Scientist: A glutamate on a strand of the target sits amid the antibody's loops, with an arginine-rich helix nearby. The target is a bacterial REP-associated tyrosine transposase, possibly just one domain of it.

Target sequence: RYYIKGGTWFFTVNLRNRRSHLLTSQFQALRNAIIKVKRDRPFEINAWVVLPEHMHCIWTLPEGDDDFSSRWREINKQFTHACGLKNIWQPRFWEHAIRNTKDYRHHVDYIYINPVKHGWVKQVSDWPFST

Starting antibody Fv: VH: QVQLQQSGPELVKPGASVKISCKASGYDFTDKFLSWVKQRPGEGPEWIGRILPLFGATSSTGKFKDKATLTADKSSNTAYIHLSSLTSEDSAVYFCARPRIGRGFGYWGQGTTLTVSS VL: DIQMTQSPASLSASVGEAVTITCRLSENIDIDVAWYQQKQGKSPQLLVYRTSKLAEGVPSRFSGSGSGTQFSLKINSLQPEDFGTYYCQHDFFNLFTFGGGTKLEIK

Predicted starting complex, target first:
């Protein structure tokens, strides 16, 4: 075995309109887009939080597969289409390869603990992606 | 060949704790998820949670959040489930199982029977 | 919450017959299911993943199908070794849920 493609990744993905509530107001459409892409291009969700205009998550990709870009492209496309909109996403997302246990814990904390001041933390605990 | 070898049966008193082990061989233990599953007599399997040993990253259902602690020892290729404050409802067979992403749980340990009895 | 309901809870059939076991989800969430066989005192064994894909070494008399809220496992030409309990299972955002089971007894 040589190079292992896959790994565990942290992402931040944003809408263009930073005052939008679209991700939470259309949460069902977002959930459906994620389910559809996960079915076609499998990955595991370690943690996920959805805020009104951006989201953070940690994924683990299958062994030999590093194509998080195609997965995000399709999620974003499916959601945008389901909402009947165009060009709603920022063109770039943030990605970070998780390197070690400390790094992993830091990003999990960022997902769940750091947004506590935004007023969404109580609703995040009721969110099915809070695990 | 993938093998998951679990520790032997446990008989414990209510209120005690127990630690069940699952030793993995035949694959790279550190970068693959490993799950734990509970099955009470006459009932279907119930997923407890999983660990990614490389980072010690765990997730579990709310039902087991305060009951079960999942750990792994990368040097010995061994995963553990620690069950605390045991009651008779914890009496069950506990399985470790290795999922393949997108392909279900293809590999299972032999199961460890836990009996909680006064 | 996505609930899974298996039916029938138990079933008896003769060797050579075809049987169908169903699994119903409480919502249409466009996911796949897996199916497992468990013999008394043994670990579950994967039969089908992604609704219709046979796991390695599983006889072709087993087949899975379904979509939406309703999924089926069919066993054609039932064999004596097919007795046991069958479970469906789905994966939904870090949650792995099994059905309550269908006990298959051979007449």
């Amino acid at each position: 075995r040589y190079y292992i493609k896959g790994g565990t990744w942290f992402f931040t993905v944003n809408l263009r309109n930073r005052r939008s509530h679209l991700l939470t107001s259309q949460f069902q459409a977002l959930r459906n887009a994620i389910i559809k892409v996960k079915r076609d291009r499998p990955f595991e969700i370690n943690a996920w939080v959805v805020l009104p205009e951006h989201m953070h998550c940690i994924w683990t990709l299958p062994e030999g597969d590093d194509d998080f870009s195609s997965r995000w492209r399709e999620i974003n496309k499916q959601f945008t289409h389901a909402c009947g909109l165009k060009n709603i996403w920022q063109p770039r997302f943030w990605e970070h390869a998780i390197r070690n246990t400390k790094d992993y814990r830091h990003h999990v904390d960022y997902i769940y603990i750091n947004p506590v001041k935004h007023g969404w933390v109580k609703q995040v605990s009721d969110w099915p992606f809070s695990t | 060949q993938v093998q998951l070898q679990q520790s032997g049966p446990e008989l414990v008193k209510p209120g005690a704790s127990v630690k069940i082990s699952c030793k993995a061989s035949g694959y790279d233990f550190t970068d693959k998820f490993l799950s734990w599953v509970k099955q009470r007599p006459g009932e279907g399997p119930e997923w407890i949670g999983r660990i990614l040993p490389l980072f010690g990253a765990t997730s579990s259902t709310g039902k087991f959040k305060d009951k079960a602690t999942l750990t792994a020892d990368k040097s010995s290729n061994t995963a553990y489930i620690h069950l605390s404050s045991l009651t008779s409802e914890d009496s069950a067979v506990y399985f470790c199982a290795r999922p393949r992403i997108g392909r279900g749980f293809g590999y299972w340990g032999q199961g460890t029977t836990l009996t909680v009895s006064s | 919450d996505i609930q899974m309901t298996q039916s029938p809870a138990s079933l008896s059939a003769s060797v050579g017959e075809a049987v169908t076991i169903t699994c119903r989800l409480s919502e249409n969430i466009d996911i796949d299911v897996a199916w497992y066989q468990q013999k008394q005192g043994k670990s579950p064994q994967l039969l089908v993943y992604r609704t219709s894909k046979l796991a390695e070494g599983v006889p072709s008399r087993f087949s899975g199908s379904g979509s939406g809220t309703q999924f089926s496992l069919k066993i054609n030409s039932l064999q004596p070794e097919d007795f046991g309990t069958y479970y469906c299972q789905h994966d939904f955002f870090n949650l792995f849920t099994f059905g309550g089971g269908t006990k298959l007894e051979i007449k």

Colleague: That is Glu44, numbering sequentially along each chain. It forms a salt bridge with VH Arg50, while VL lies against the target helix carrying Arg31, Ile35, Lys38 and Arg39. All structures and binding changes here come from computation, not measurement. Each step edits the parent, the best design so far.

Scientist: What happens with VH F55V and VL D30T/R50F/F96L?

Colleague: Predicted binding is greatly reduced. In the parent, VH Phe55 in CDR-H2 rests on target Thr8, Ile98, Asn100, Thr101 and Tyr104, a patch valine probably cannot span. VL Asp30 pairs with target Arg39, VL Arg50 hydrogen-bonds to that residue's backbone, and VL Phe96 grazes Glu44. The variant has no reliable placement, and no edit can be singled out.

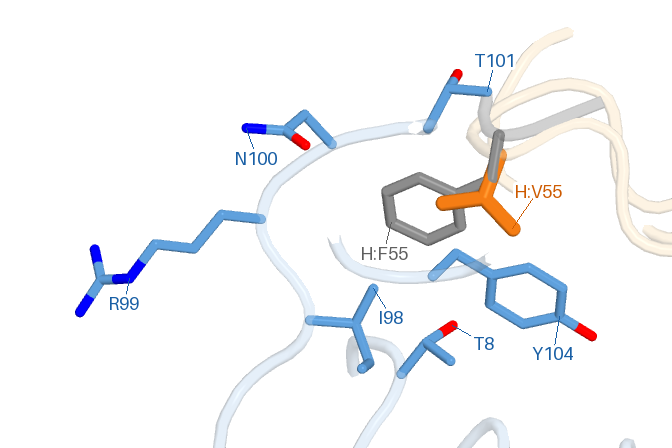
VH F55V overlaid on the parent's pose near target Ile98 and Tyr104, with the old side chain gray, the new orange and target residues blue. These views use one predicted model apiece and draw its polar contacts as dashes; some don't hold up in repeat predictions, and the text doesn't count them.

Scientist: And VH L52D/I101R with VL D30F/F96Y?

Colleague: This is predicted to bind much more weakly. The model cannot place it with confidence, but VH Ile101 in CDR-H3 normally nestles against target Pro42, Phe43, Glu44, Thr60 and Pro62, where a long, charged arginine may fit poorly. Phenylalanine at VL 30 also cannot form the Arg39 salt bridge. The other edited positions have only marginal contacts in the parent.

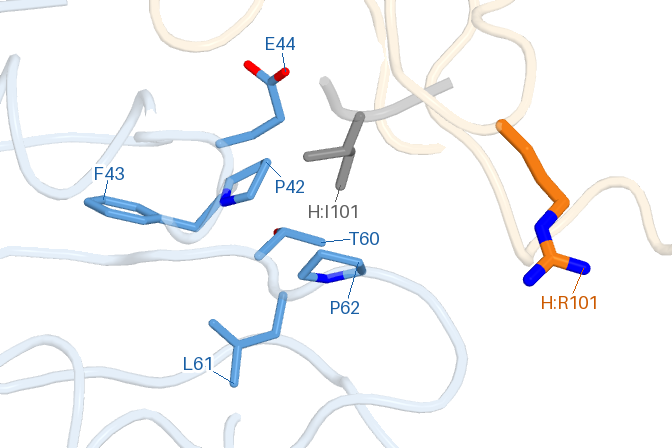
VH I101R overlaid on the parent's pose near target Pro42, Phe43 and Glu44.

Scientist: What about VH F33L/R50A/F55H with VL I31V?

Colleague: They are predicted to weaken binding, and the antibody shifts pose. VH residue 33 leaves target Glu44 and Thr60 for Pro128, and VH His55 lands on Gly119 and Trp120. VH Ala50 and VL Val31 make no lasting contact, forfeiting the Glu44 salt bridge and packing on Ile35. Too many anchors seem to go at once.

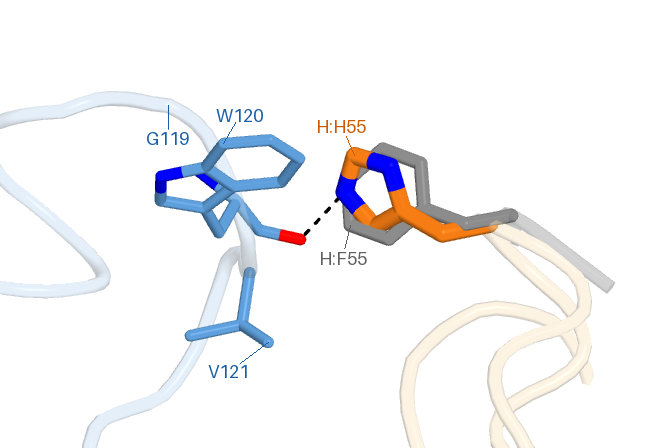
VH F55H near target Gly119, Trp120 and Val121, with the parent overlaid on the variant's pose.

Scientist: Suppose we take VH R50K/F55H/A57V and VL F92D?

Colleague: Predicted binding falls sharply, with no dependable pose. Lysine keeps the charge of VH Arg50 but may not bridge target Glu44 and the Ile45 backbone together. Histidine and aspartate put polar groups where phenylalanines pack, and valine may crowd the spot where VH Ala57 meets target Tyr104.

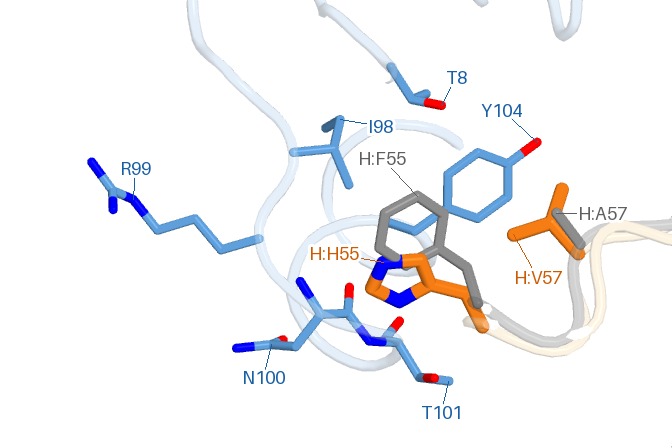
VH F55H/A57V overlaid on the parent's pose near target Ile98, Thr101 and Tyr104.

Scientist: How does VL R50K do alone?

Colleague: Predicted binding is essentially unchanged, so the parent stays. This CDR-L2 arginine hydrogen-bonds to the backbone of target Arg39, whereas lysine only brushes Arg39 and Pro42. The bond appears dispensable in this parent.

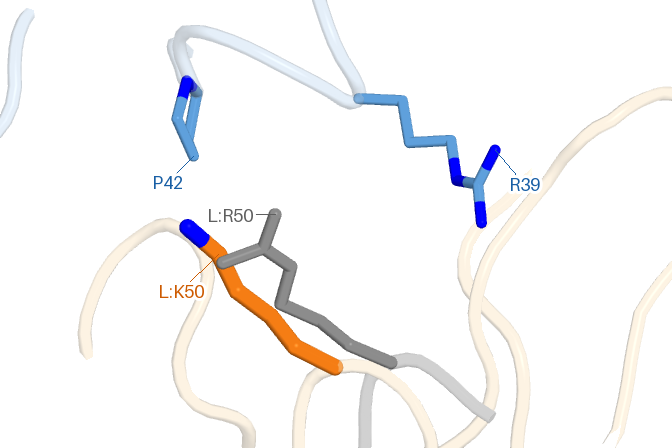
VL R50K beside target Arg39 and Pro42.

Scientist: And VH I101Y?

Colleague: That edit alone is predicted to weaken binding severely. No convincing complex emerges. Like arginine earlier, tyrosine is larger and more polar than isoleucine, so I infer that the niche by target Pro42 and Pro62 suits a compact hydrophobic side chain.

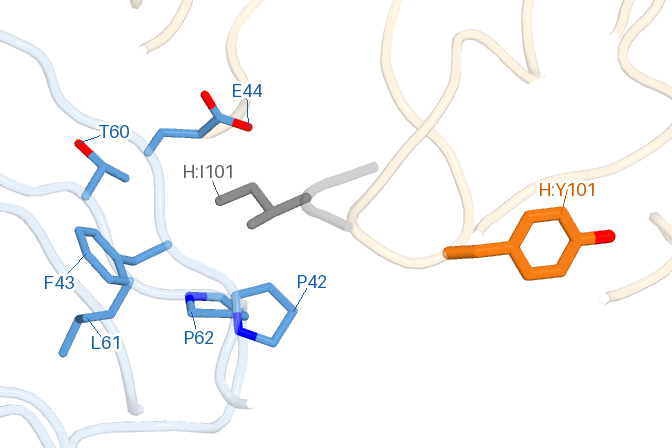
VH I101Y overlaid on the parent's pose near target Pro42, Thr60 and Pro62.

Scientist: What comes of VH F33I with VL E27D/I29L?

Colleague: The variant is predicted to bind far more weakly, and its placement is uncertain. The CDR-L1 residues only skim target Arg31 and Ile35. VH Phe33 in CDR-H1 lies against Glu44 and Thr60, so losing its flat ring is a plausible cause, though not an isolated one.

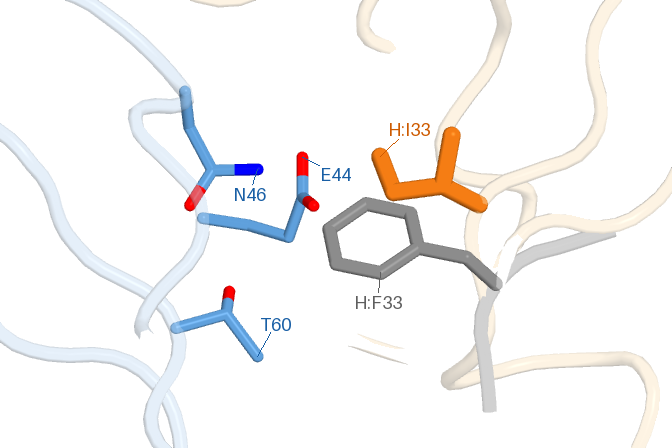
VH F33I beside target Glu44, Asn46 and Thr60.

Scientist: What does VL F92Y do?

Colleague: It is predicted to strengthen binding and becomes the parent. The CDR-L3 phenylalanine packs against target Arg31 and Ile35. Tyrosine keeps the ring on Ile35 and hydrogen-bonds to Arg31, which probably suits a surface that is part greasy, part charged. VL Asp30 also gains a backbone hydrogen bond with Arg39, and VL Phe93 reaches target Trp48.

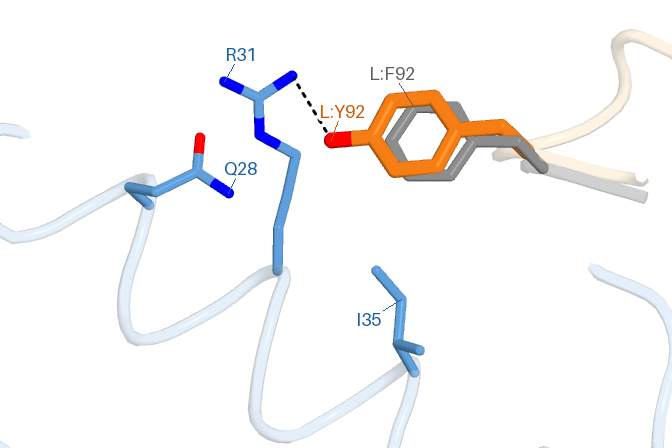
VL F92Y beside target Gln28, Arg31 and Ile35.

Scientist: And VH G102L on that parent?

Colleague: Predicted binding is much reduced, leaving no trustworthy pose. This CDR-H3 glycine hardly meets target Pro42, so lost contacts don't explain it. Leucine may lack room, or the loop may need glycine's backbone flexibility.

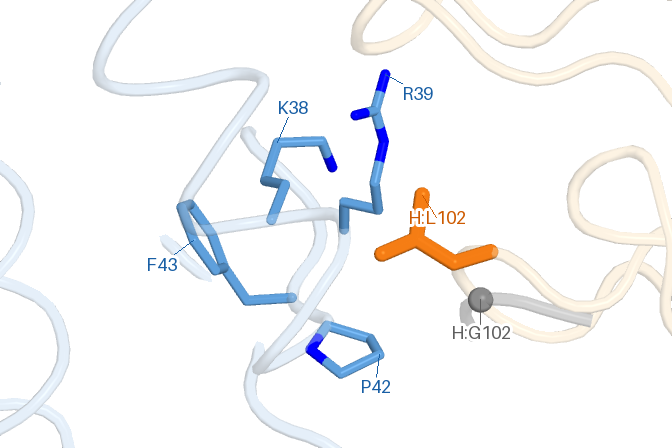
VH G102L overlaid on the parent's pose near target Lys38, Arg39 and Pro42.

Scientist: How about VH R50I/A57F with VL Y92E?

Colleague: Together they are predicted to weaken binding greatly, and the antibody finds no clear seat. Isoleucine cannot pair with target Glu44, and phenylalanine adds bulk against Tyr104. Glutamate might attract Arg31, but like aspartate earlier it gives up the ring on Ile35. Any of these could contribute.

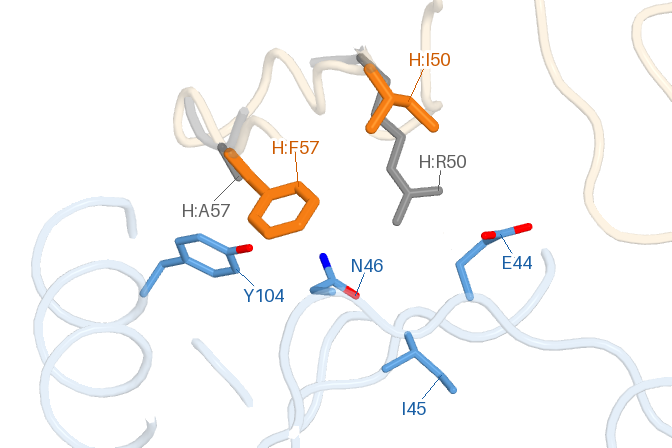
VH R50I/A57F overlaid on the parent's pose near target Glu44, Ile45 and Tyr104.

Scientist: What about VH G56D with VL D32P/F96Y?

Colleague: This is predicted to bind more tightly, and all three edits carry forward. VH Gly56 only grazes target Thr101, whereas aspartate forms a salt bridge with Arg105. VL Pro32 packs on Arg39, as the aspartate did. In CDR-L3, VL Tyr96 turns a glancing contact with Glu44 into a hydrogen bond. The new polar pairings plausibly help, but credit is shared. F96Y also appears in an earlier, losing combination, where other edits may mask it.

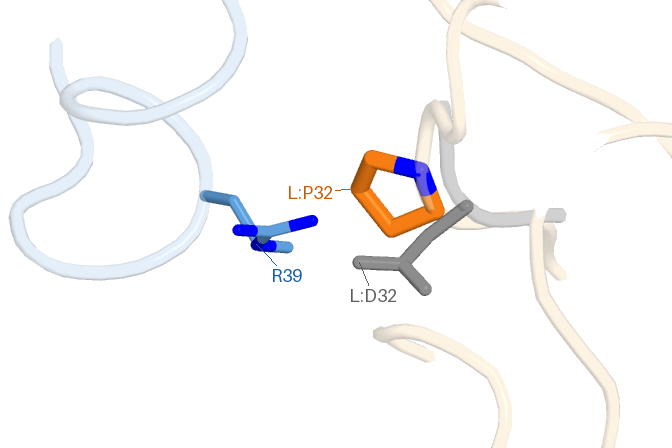
VL D32P beside target Arg39.

Scientist: What does VL R50K do in this background?

Colleague: Here predicted binding is strongly reduced. Lysine again loses the bond to the target Arg39 backbone, merely brushing Pro42, and distant VH Phe55 loses a backbone hydrogen bond with Thr101. Perhaps this parent relies more on the arginine to hold its orientation, though the contacts don't fully explain the contrast. A neutral edit need not stay neutral.

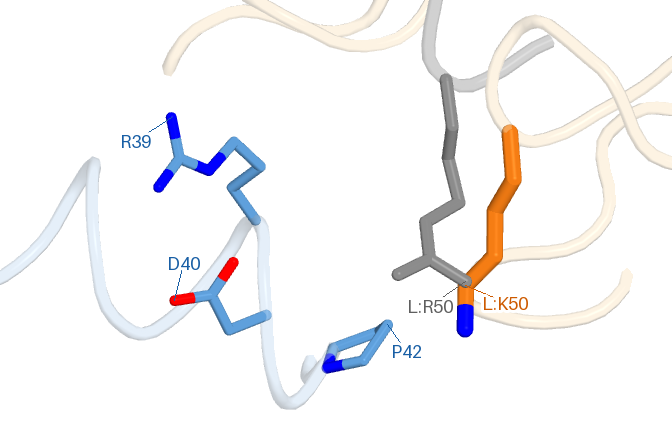
VL R50K beside target Arg39, Asp40 and Pro42.

Scientist: And VH L54A with VL I29L/I31L/F93M?

Colleague: Predicted binding is improved, making this the parent. VH Ala54 gains a backbone hydrogen bond with target Thr101. VL Leu29 now packs on Ile35, and VL Leu31 keeps that position's contact there. VL Met93 gives up Arg31 but holds Ile34, Ile35 and Ile45, where a flexible hydrophobic chain may fit well. Around Glu44, VH Arg50 and VL Asn94 add packing, Asn94 adds a hydrogen bond, and the like-charged VL Asp91 is no longer close. The gain belongs to the set.

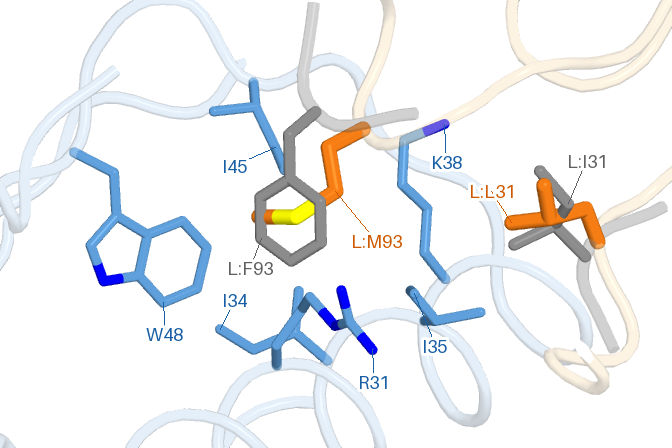
VL I31L/F93M near target Ile34, Ile35 and Ile45.

Scientist: What follows from VH F55Y/G102D with VL L29T/D91L?

Colleague: The design is predicted to bind much more weakly, with no well-defined pose. Leucine at VL 91 cannot keep the salt bridge to target Lys38, and threonine offers Ile35 less hydrophobic surface. VH 102 again loses its glycine, while VH Tyr55 adds a hydroxyl to a closely packed ring. Their effects cannot be separated.

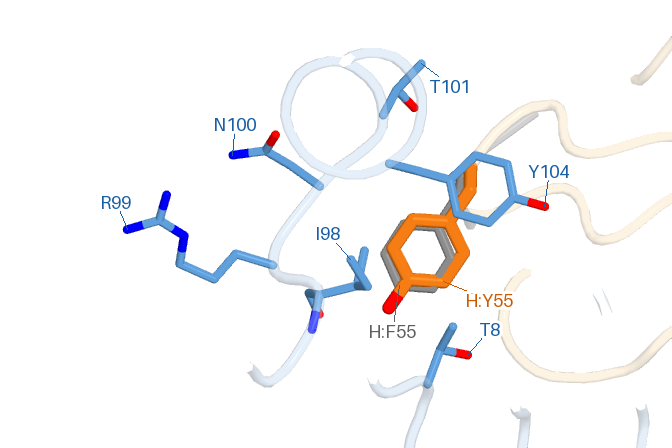
VH F55Y overlaid on the parent's pose near target Thr8, Ile98 and Tyr104.

Scientist: And VH L52M/A57E with VL Y96M?

Colleague: Predicted binding drops steeply, and the complex cannot be modelled reliably. Methionine at VL 96 gives up the hydroxyl that bonds to target Glu44. VH Glu57, like valine and phenylalanine before it, may crowd Tyr104. VH Leu52 only skims Thr8 and Thr60, so its contacts say little.

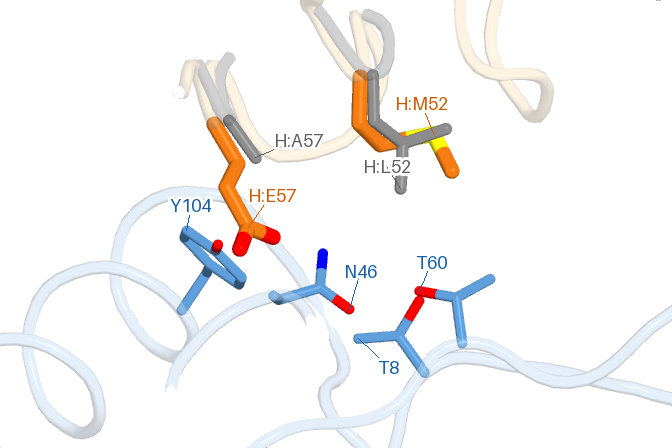
VH L52M/A57E overlaid on the parent's pose near target Thr8, Thr60 and Tyr104.

Scientist: Which design is best overall?

Colleague: The one carrying VH L54A/G56D and VL I29L/I31L/D32P/F92Y/F93M/F96Y. It is predicted to bind far more tightly than the start, with a confidently modelled interface.

Its sequence: VH: QVQLQQSGPELVKPGASVKISCKASGYDFTDKFLSWVKQRPGEGPEWIGRILPAFDATSSTGKFKDKATLTADKSSNTAYIHLSSLTSEDSAVYFCARPRIGRGFGYWGQGTTLTVSS VL: DIQMTQSPASLSASVGEAVTITCRLSENLDLPVAWYQQKQGKSPQLLVYRTSKLAEGVPSRFSGSGSGTQFSLKINSLQPEDFGTYYCQHDYMNLYTFGGGTKLEIK

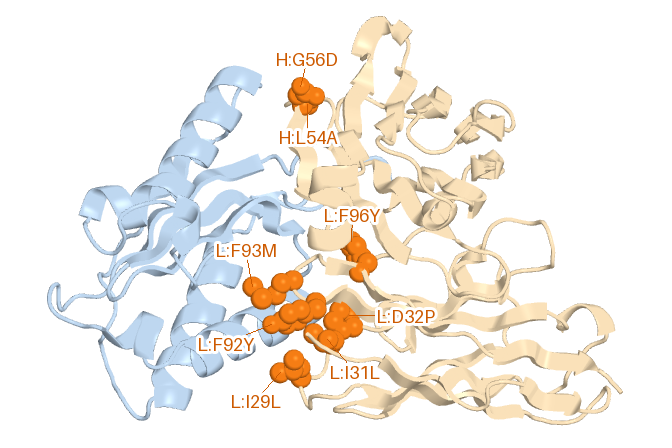
The final complex, with the target pale blue, the binder pale orange and side chains that differ from the start as orange spheres.

Scientist: So what does this target want from a binder?

Colleague: The predictions favor surrounding target Glu44 with hydrogen-bond donors, VH Arg50, VL Asn94 and VL Tyr96, beside the ring of VH Phe33. They favor phenylalanine at VH 55 on the Ile98 and Tyr104 patch, and compact isoleucine at VH 101 by Pro42. Target Ile35 suits hydrophobic side chains at VL 29, 31 and 93, with VL Tyr92 also bonding to Arg31. Aspartates at VL 30, VL 91 and VH 56 match target Arg39, Lys38 and Arg105, while VL Arg50 holds the Arg39 backbone.

The clearest things to avoid, each predicted to weaken binding alone, are tyrosine at VH 101, leucine for VH Gly102 and, in the improved background, lysine at VL 50. More tentatively, since the evidence comes from combined edits, the predictions favor keeping VH 57 small and leaving the VH aromatic anchors and the Glu44 salt bridge intact.